Client: What stands out at this site on the target, an HMA domain-containing protein from a Dehalococcoidia bacterium?

Consultant: A phenylalanine on a helix, which the starting nanobody surrounds with hydrophobic side chains. All structures and outcomes here are computed predictions, with nothing measured at the bench.

Client: Here is the target: MTMQLVERADTVRVTAGPFRTFSQIAEFQTTVARLQGVSSARIQSAQRGVLVLDVDYDGLVPLHVRLRELRDARWTQVQAAEDAVEIAVA

And the starting nanobody, numbered sequentially along the chain: QVQLQESGGGLVQAGGSLRLSCTVSGRTSSNGFLGWFRQAAGKGREFVAAMLTSSDSTYHTDSVKGRFTISKDSAKNTMYLQMNSLKPEDTAVYYCAHIPLPTGRGEPGPSINWGQGTQVTVSS

Structure prediction before any mutation:
Amino acid sequence: MTMQLVERADTVRVTAGPFRTFSQIAEFQTTVARLQGVSSARIQSAQRGVLVLDVDYDGLVPLHVRLRELRDARWTQVQAAEDAVEIAVA
Amino acid sequence: QVQLQESGGGLVQAGGSLRLSCTVSGRTSSNGFLGWFRQAAGKGREFVAAMLTSSDSTYHTDSVKGRFTISKDSAKNTMYLQMNSLKPEDTAVYYCAHIPLPTGRGEPGPSINWGQGTQVTVSS
Repeated sequence: MTMQLVERADTVRVTAGPFRTFSQIAEFQTTVARLQGVSSARIQSAQRGVLVLDVDYDGLVPLHVRLRELRDARWTQVQAAEDAVEIAVA
Repeated sequence: QVQLQESGGGLVQAGGSLRLSCTVSGRTSSNGFLGWFRQAAGKGREFVAAMLTSSDSTYHTDSVKGRFTISKDSAKNTMYLQMNSLKPEDTAVYYCAHIPLPTGRGEPGPSINWGQGTQVTVSS
């Protein structure tokens, strides 16, 4: 009898911004890359202070919930759809 | 290890142009930035422009937007900063930098690999 393991990794597009400084962009990306359940956080764009990440995530809690739990006074809203998360930064 | 060498600095009149080059050797991270910083006398280093190592996506600080353009030639392993409409306040030592970012958990936080710098002096 062969047990088959099913591996799933959902890619969630996270769009966050606008950030005012390059350091804020780097800090946010690093924070996401270190969240439990994140296996990859790849930068797709950083134009005009708006960061776009592709995040491979297999955690049990939806990614947008994890992002809301980051208590950072800078984001004013976290919205989620199917495989996309949008974060407005004040 | 990555090594960065800047060239192309010098003395130029206000309104003039210079192109800085940064030759990159060694391994760069696919998840990170190559960029330019500058340091005026008596000040800390400030961000000027960056581009993703894996694409043409770029970011420029507001004070240089429209005047400076970052670019790269991957065949020559060289990054450029085209500086137009130079002003005396652009006078600084310009540094090329590589900023690797962690892909996932367990990787070290970001660090910056610096070149040795090239002087740009803009006279009025």

What does the edit P100S in CDR3 do?

Consultant: It gives a large predicted gain. Neither residue keeps a steady target contact, but the binder's Tyr59 now reaches target Ile25, and its Gly109 backbone hydrogen-bonds to target Arg34. Removing the rigid proline may let the loop settle differently. This mutant becomes the parent sequence, the basis for further edits and comparisons.

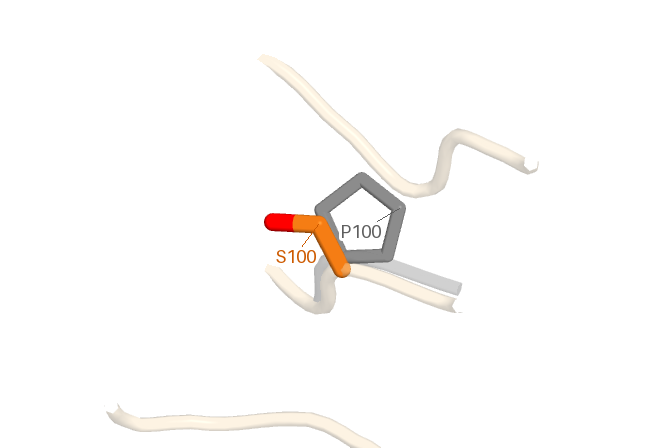
P100S, with no target residue near enough to draw; in close-ups the old side chain is gray, the new one orange and target residues blue. These views use one predicted model apiece and draw its polar contacts as dashes; the text follows the consensus of the predictions, so the two can differ.

Client: What about T53V and T58A in CDR2, with P108S in CDR3?

Consultant: The ranking hardly moves, so the parent sequence stays. Binder position 53 has no steady contact either way, position 58 only grazes the target's loop around Gln47, and Ser108 merely brushes target Arg34.

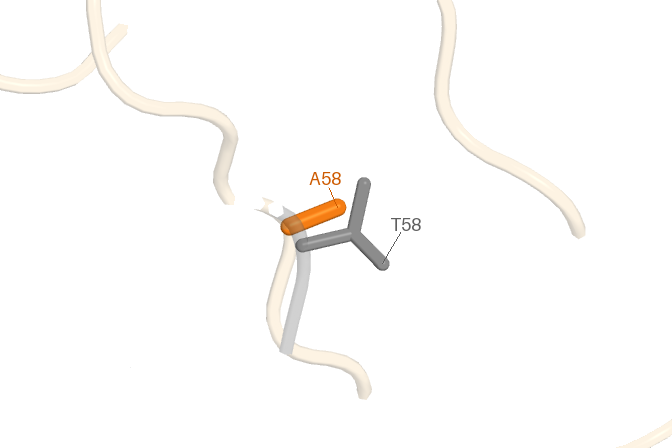
T58A, with no target residue near enough to draw.

Client: And F33Q in CDR1, together with L52F and E107D?

Consultant: The predicted loss is large, and the mutant cannot be placed reliably on the target. In the parent sequence, Phe33 rests against target Phe22, Ile43 and Ala46, Leu52 lies along target Ile43 to Ser45, and Glu107's backbone bonds to target Arg34. A polar glutamine or a bulkier ring could disrupt that packing, but the edits can't be separated.

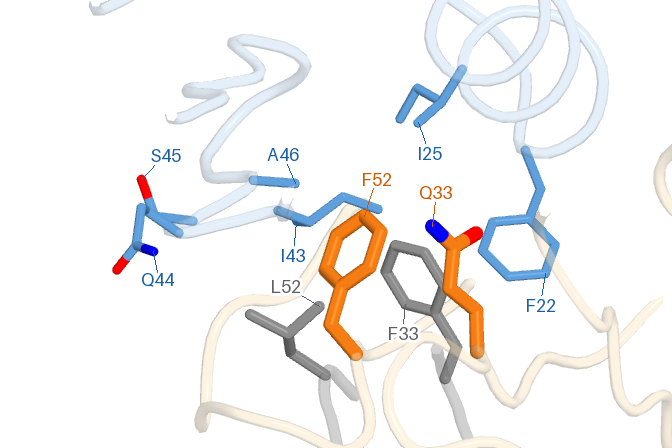
F33Q and L52F, with target Phe22, Ile25 and Ile43 to Ala46.

Client: How does P102K in CDR3 fare?

Consultant: It ranks far worse. Lysine keeps the backbone hydrogen bond to target Gln29 but trades proline's contact with target Thr30 for one with Ala33. The backbone bonds from binder Glu107 and Gly109 to target Arg34 also vanish, suggesting the loop shifts.

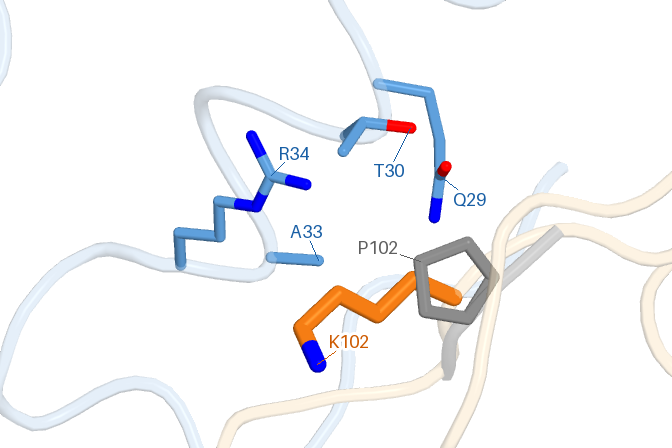
P102K, with target Gln29, Thr30, Ala33 and Arg34.

Client: What happens with Y59I in CDR2?

Consultant: The predicted effect is positive, and this becomes the parent sequence. Tyrosine bonds to the backbone of target Arg20 and touches Phe22, Ile25, Arg48 and Gly49, whereas isoleucine touches just Phe22 and Ala46. A compact hydrophobic group may fit better beside the target's ring, though the contacts alone don't explain the gain.

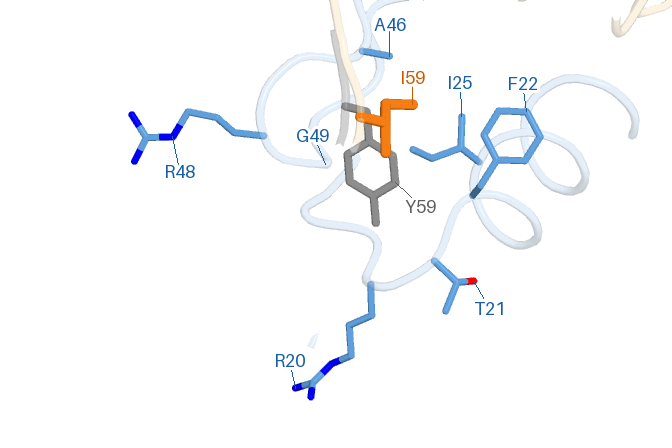
Y59I, with target residues including Arg20, Phe22, Ile25 and Ala46.

Client: Suppose we combine N31D in CDR1 with G104A and E107L in CDR3?

Consultant: That brings a large predicted loss. Binder Asn31 hydrogen-bonds to the backbone of target Ala41 and Ile43; aspartate gives this up for a salt bridge with target Arg42. Binder positions 104 and 107 remain marginal, and Thr103 leaves target Ser40. I suspect the lost amide, since aspartate's side chain cannot donate hydrogen bonds, but it isn't isolated here.

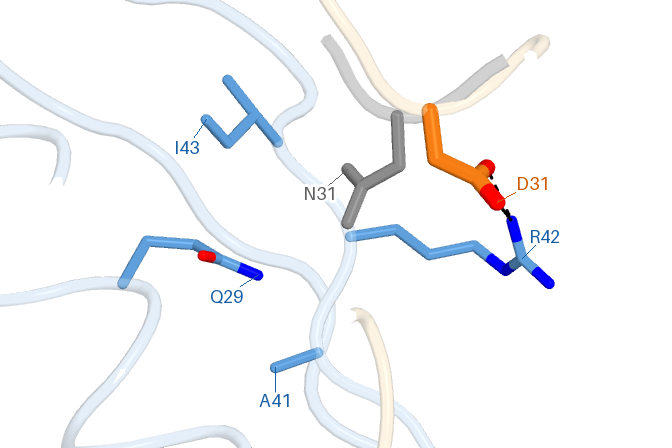
N31D, with target Gln29, Ala41, Arg42 and Ile43.

Client: How about F33V, T103Y and R105N?

Consultant: This mutant ranks much worse. Binder Val33 still reaches target Phe22 but not Ile43 or Ala46. Tyr103 keeps its backbone pairing with target Ala41 and adds contact with Arg42, while Asn105 gains a backbone bond to target Val38 but lets go of Leu35 and Gln36. Lost packing at either 33 or 105 could be responsible.

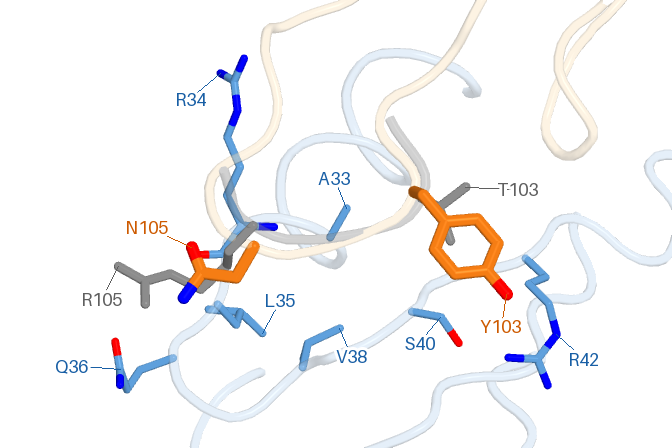
R105N and T103Y, with target Ala33 to Gln36, Val38, Ser40 and Arg42.

Client: What does P102R do?

Consultant: Its predicted effect is negative. The backbone bond to target Gln29 survives, but arginine leaves target Thr30 for Ala33 and Arg34. That puts positive charges close together, which may add to the cost.

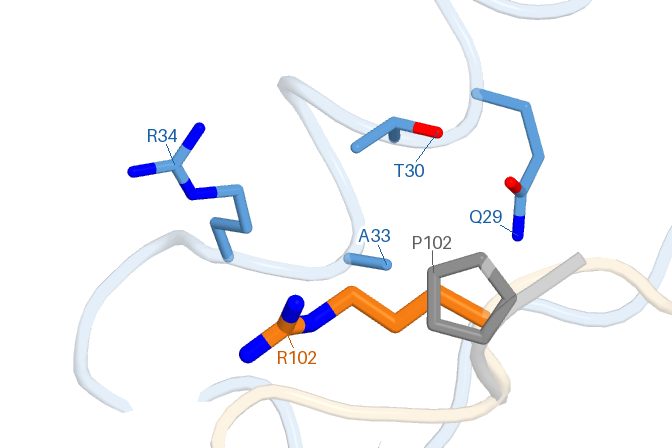
P102R, with target Gln29, Thr30, Ala33 and Arg34.

Client: And A50S in CDR2?

Consultant: It ranks worse. Both residues touch target Phe22, so the likely difference is chemical: a hydroxyl is costly to bury against an aromatic ring, where a methyl sits comfortably.

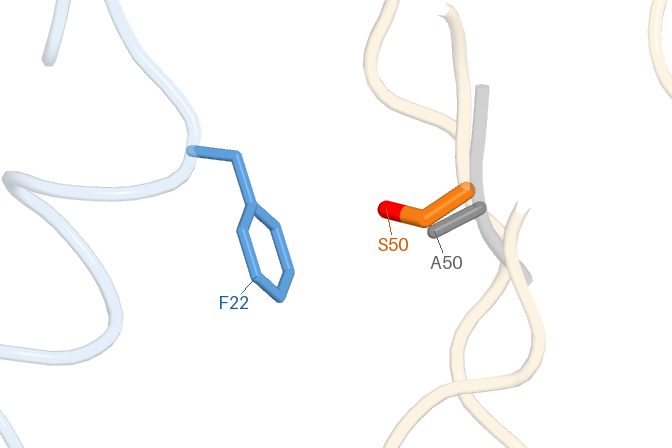
A50S, with target Phe22.

Client: What about P102A?

Consultant: That gives a predicted loss. Alanine keeps the backbone bond to target Gln29 but misses Thr30, and binder Ala50 slips off target Phe22. Since alanine is neutral, charge can't be the whole story here; proline's fit and stiffness probably matter.

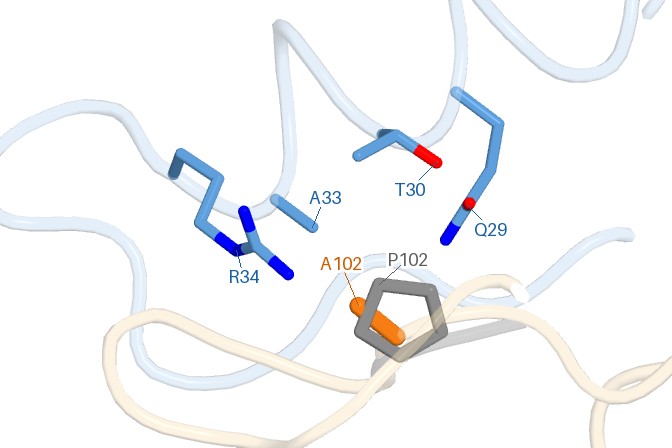
P102A, with target Gln29, Thr30, Ala33 and Arg34.

Client: How do S30D, S55G and S111T do together?

Consultant: They yield a predicted gain, and all carry into the parent sequence. Binder Ser30 has no steady contact, but Asp30 forms a salt bridge with target Arg42, which binder Asn31 now also touches. Gly55 drops a faint contact with target Gln44, and position 111 stays clear of the target. The charge pair is the likeliest cause, though no mutant isolates it.

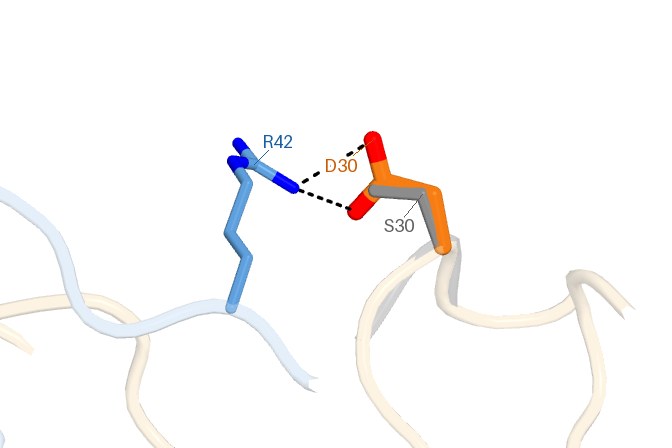
S30D, with target Arg42.

Client: What of D56L in CDR2?

Consultant: The predicted effect is neutral, so it isn't kept. Aspartate and leucine alike only skim target Gln47, leaving the new hydrophobic group little to bury against.

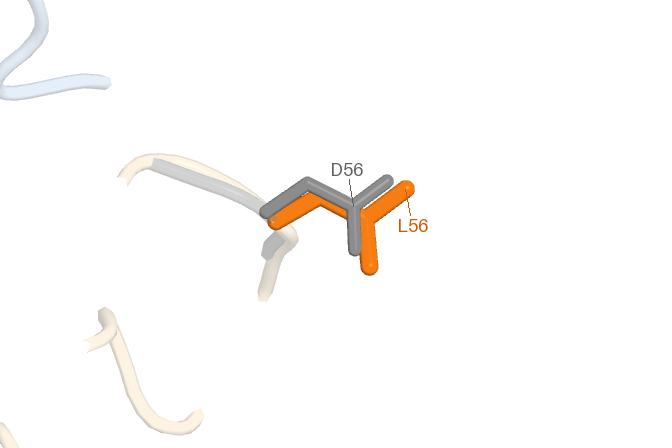
D56L, with no target residue near enough to draw.

Client: And F33I alone?

Consultant: The predicted effect is strongly negative. Isoleucine touches target Phe22 and Ile43 but falls short of Ala46. Binder Asp30 and Asn31 also lose target Arg42, and Ala50 loses Phe22. Being hydrophobic seems insufficient; the broad ring probably positions its neighbours as well.

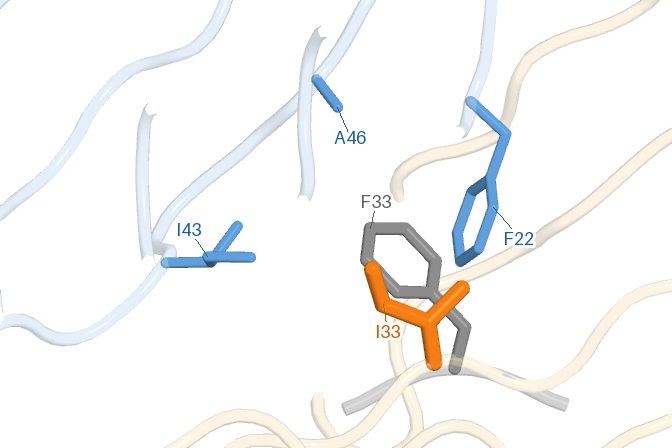
F33I, with target Phe22, Ile43 and Ala46.

Client: What if P102K comes with R105Y and E107D?

Consultant: The mutant ranks about level, and the parent sequence stands. Lys102 again leaves target Thr30 for Ala33 and Arg34. Tyr105 preserves the packing along target Arg34 to Gln36 and adds a backbone bond to Val38, while Asp107 only grazes target Ser39. The companion edits, or the changed parent sequence, may offset the lysine's earlier cost.

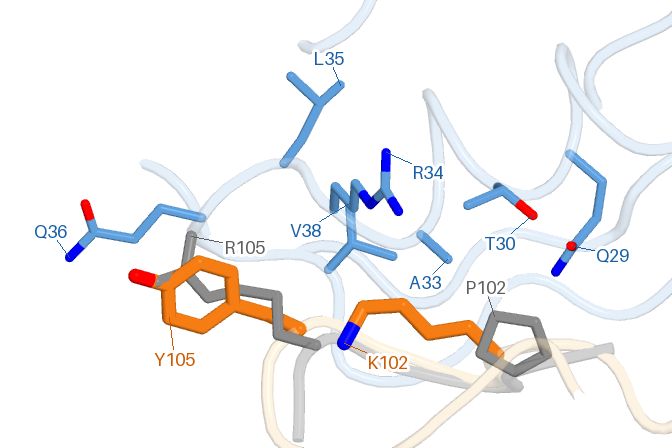
R105Y and P102K, with target Gln29, Thr30, Ala33 to Gln36 and Val38.

Client: How does D56Y compare?

Consultant: There is no clear predicted change, and it isn't adopted. Aspartate's faint touch on target Gln47 goes, and tyrosine finds no steady partner.

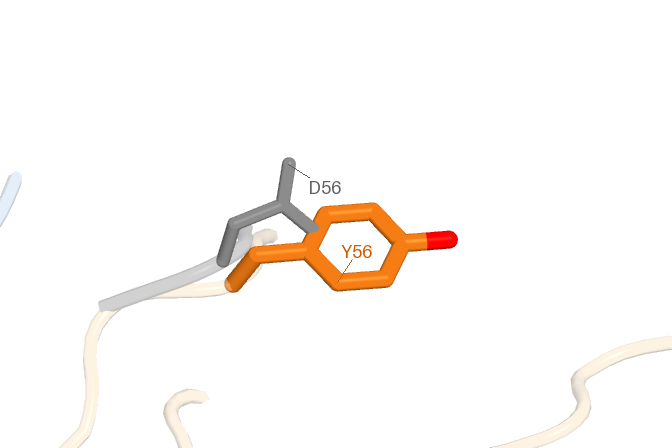
D56Y, with no target residue near enough to draw.

Client: What about N31D with D56T and G109D?

Consultant: It ranks far worse, with no dependable binding pose to inspect. The edits replace binder Asn31, which bonds to the backbone of target Ala41 and Ile43, and Gly109, whose backbone bonds to target Arg34. Either could matter; position 56, tolerant so far, is a weaker suspect.

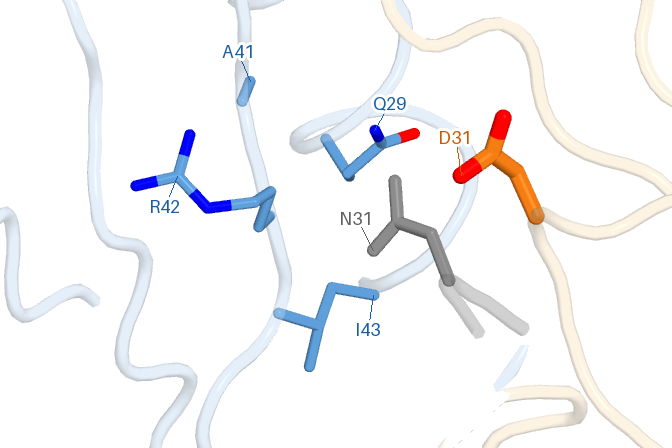
N31D, with target Gln29, Ala41, Arg42 and Ile43.

Client: And S57N in CDR2?

Consultant: The result is a predicted loss. Serine nestles against target Ser45 and Ala46 and bonds to the latter's backbone. Asparagine keeps that bond and adds others to target Ser45 and Gln47, but no longer packs against Ala46. Close fit may count for more than extra hydrogen bonds.

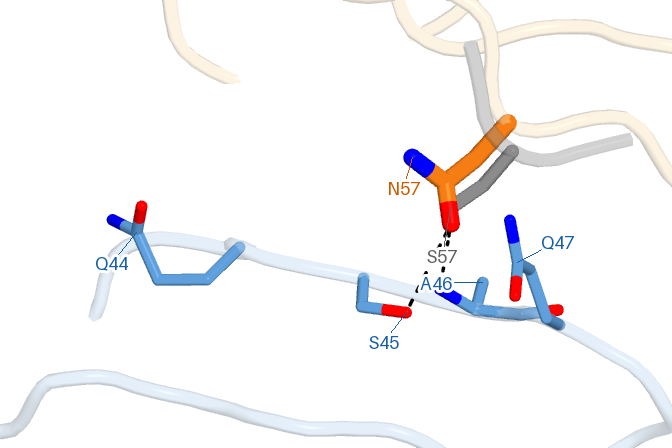
S57N, with target Gln44 to Gln47.

Client: What does S57A do?

Consultant: It also ranks worse. Alanine touches target Ala46 and Gln47, but without a hydroxyl it loses the bond to the Ala46 backbone. Serine seems to suit this spot by being both small and polar.

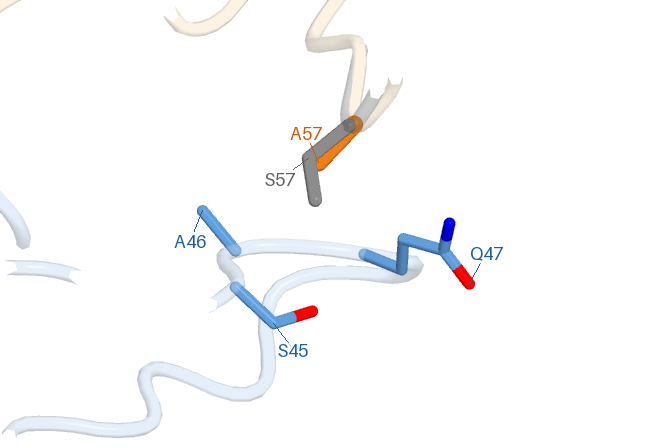
S57A, with target Ser45, Ala46 and Gln47.

Client: Which design comes out best overall?

Consultant: The one carrying P100S, Y59I, S30D, S55G and S111T. It ranks far better than the start, with a confidently predicted interface.

Its sequence is: QVQLQESGGGLVQAGGSLRLSCTVSGRTSDNGFLGWFRQAAGKGREFVAAMLTSGDSTIHTDSVKGRFTISKDSAKNTMYLQMNSLKPEDTAVYYCAHISLPTGRGEPGPTINWGQGTQVTVSS

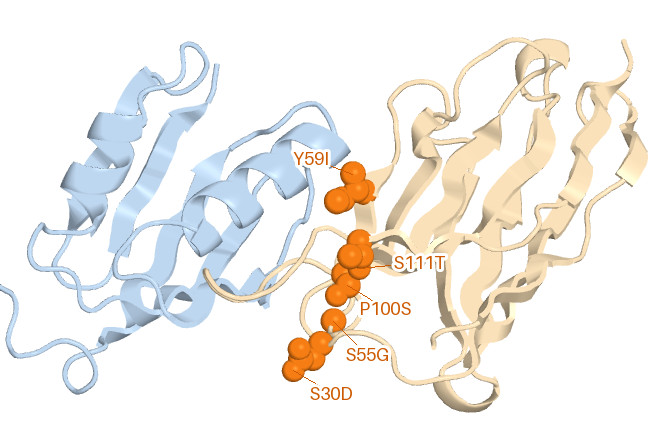
The whole final complex, target pale blue and binder pale orange, with side chains that differ from the start as orange spheres.

Client: So what does this target want from a binder?

Consultant: The predictions favor a hydrophobic cradle for target Phe22, built from binder Phe33, Phe47, Ala50, Ile59 and Ile99. Keep the aromatic ring at 33, avoid a hydroxyl at 50, and prefer isoleucine to tyrosine at 59.

Along the target's strand and adjoining loop, they favor binder Ser57 bonding to the Ala46 backbone. Binder Asn31 against the target backbone and an acidic residue at binder position 30 facing Arg42 also look useful, though that evidence comes from combined edits. Aspartate at 31 appears only in mutants that rank far worse.

In CDR3, they favor serine over proline at 100, but proline at 102 against target Thr30, where lone replacements all rank worse. Binder Thr103, Arg105 and Gly109 supply backbone bonds to target Ala41, Ala33 and Arg34 respectively. Adding bulk at the edge, as at binder position 56, brings no predicted benefit.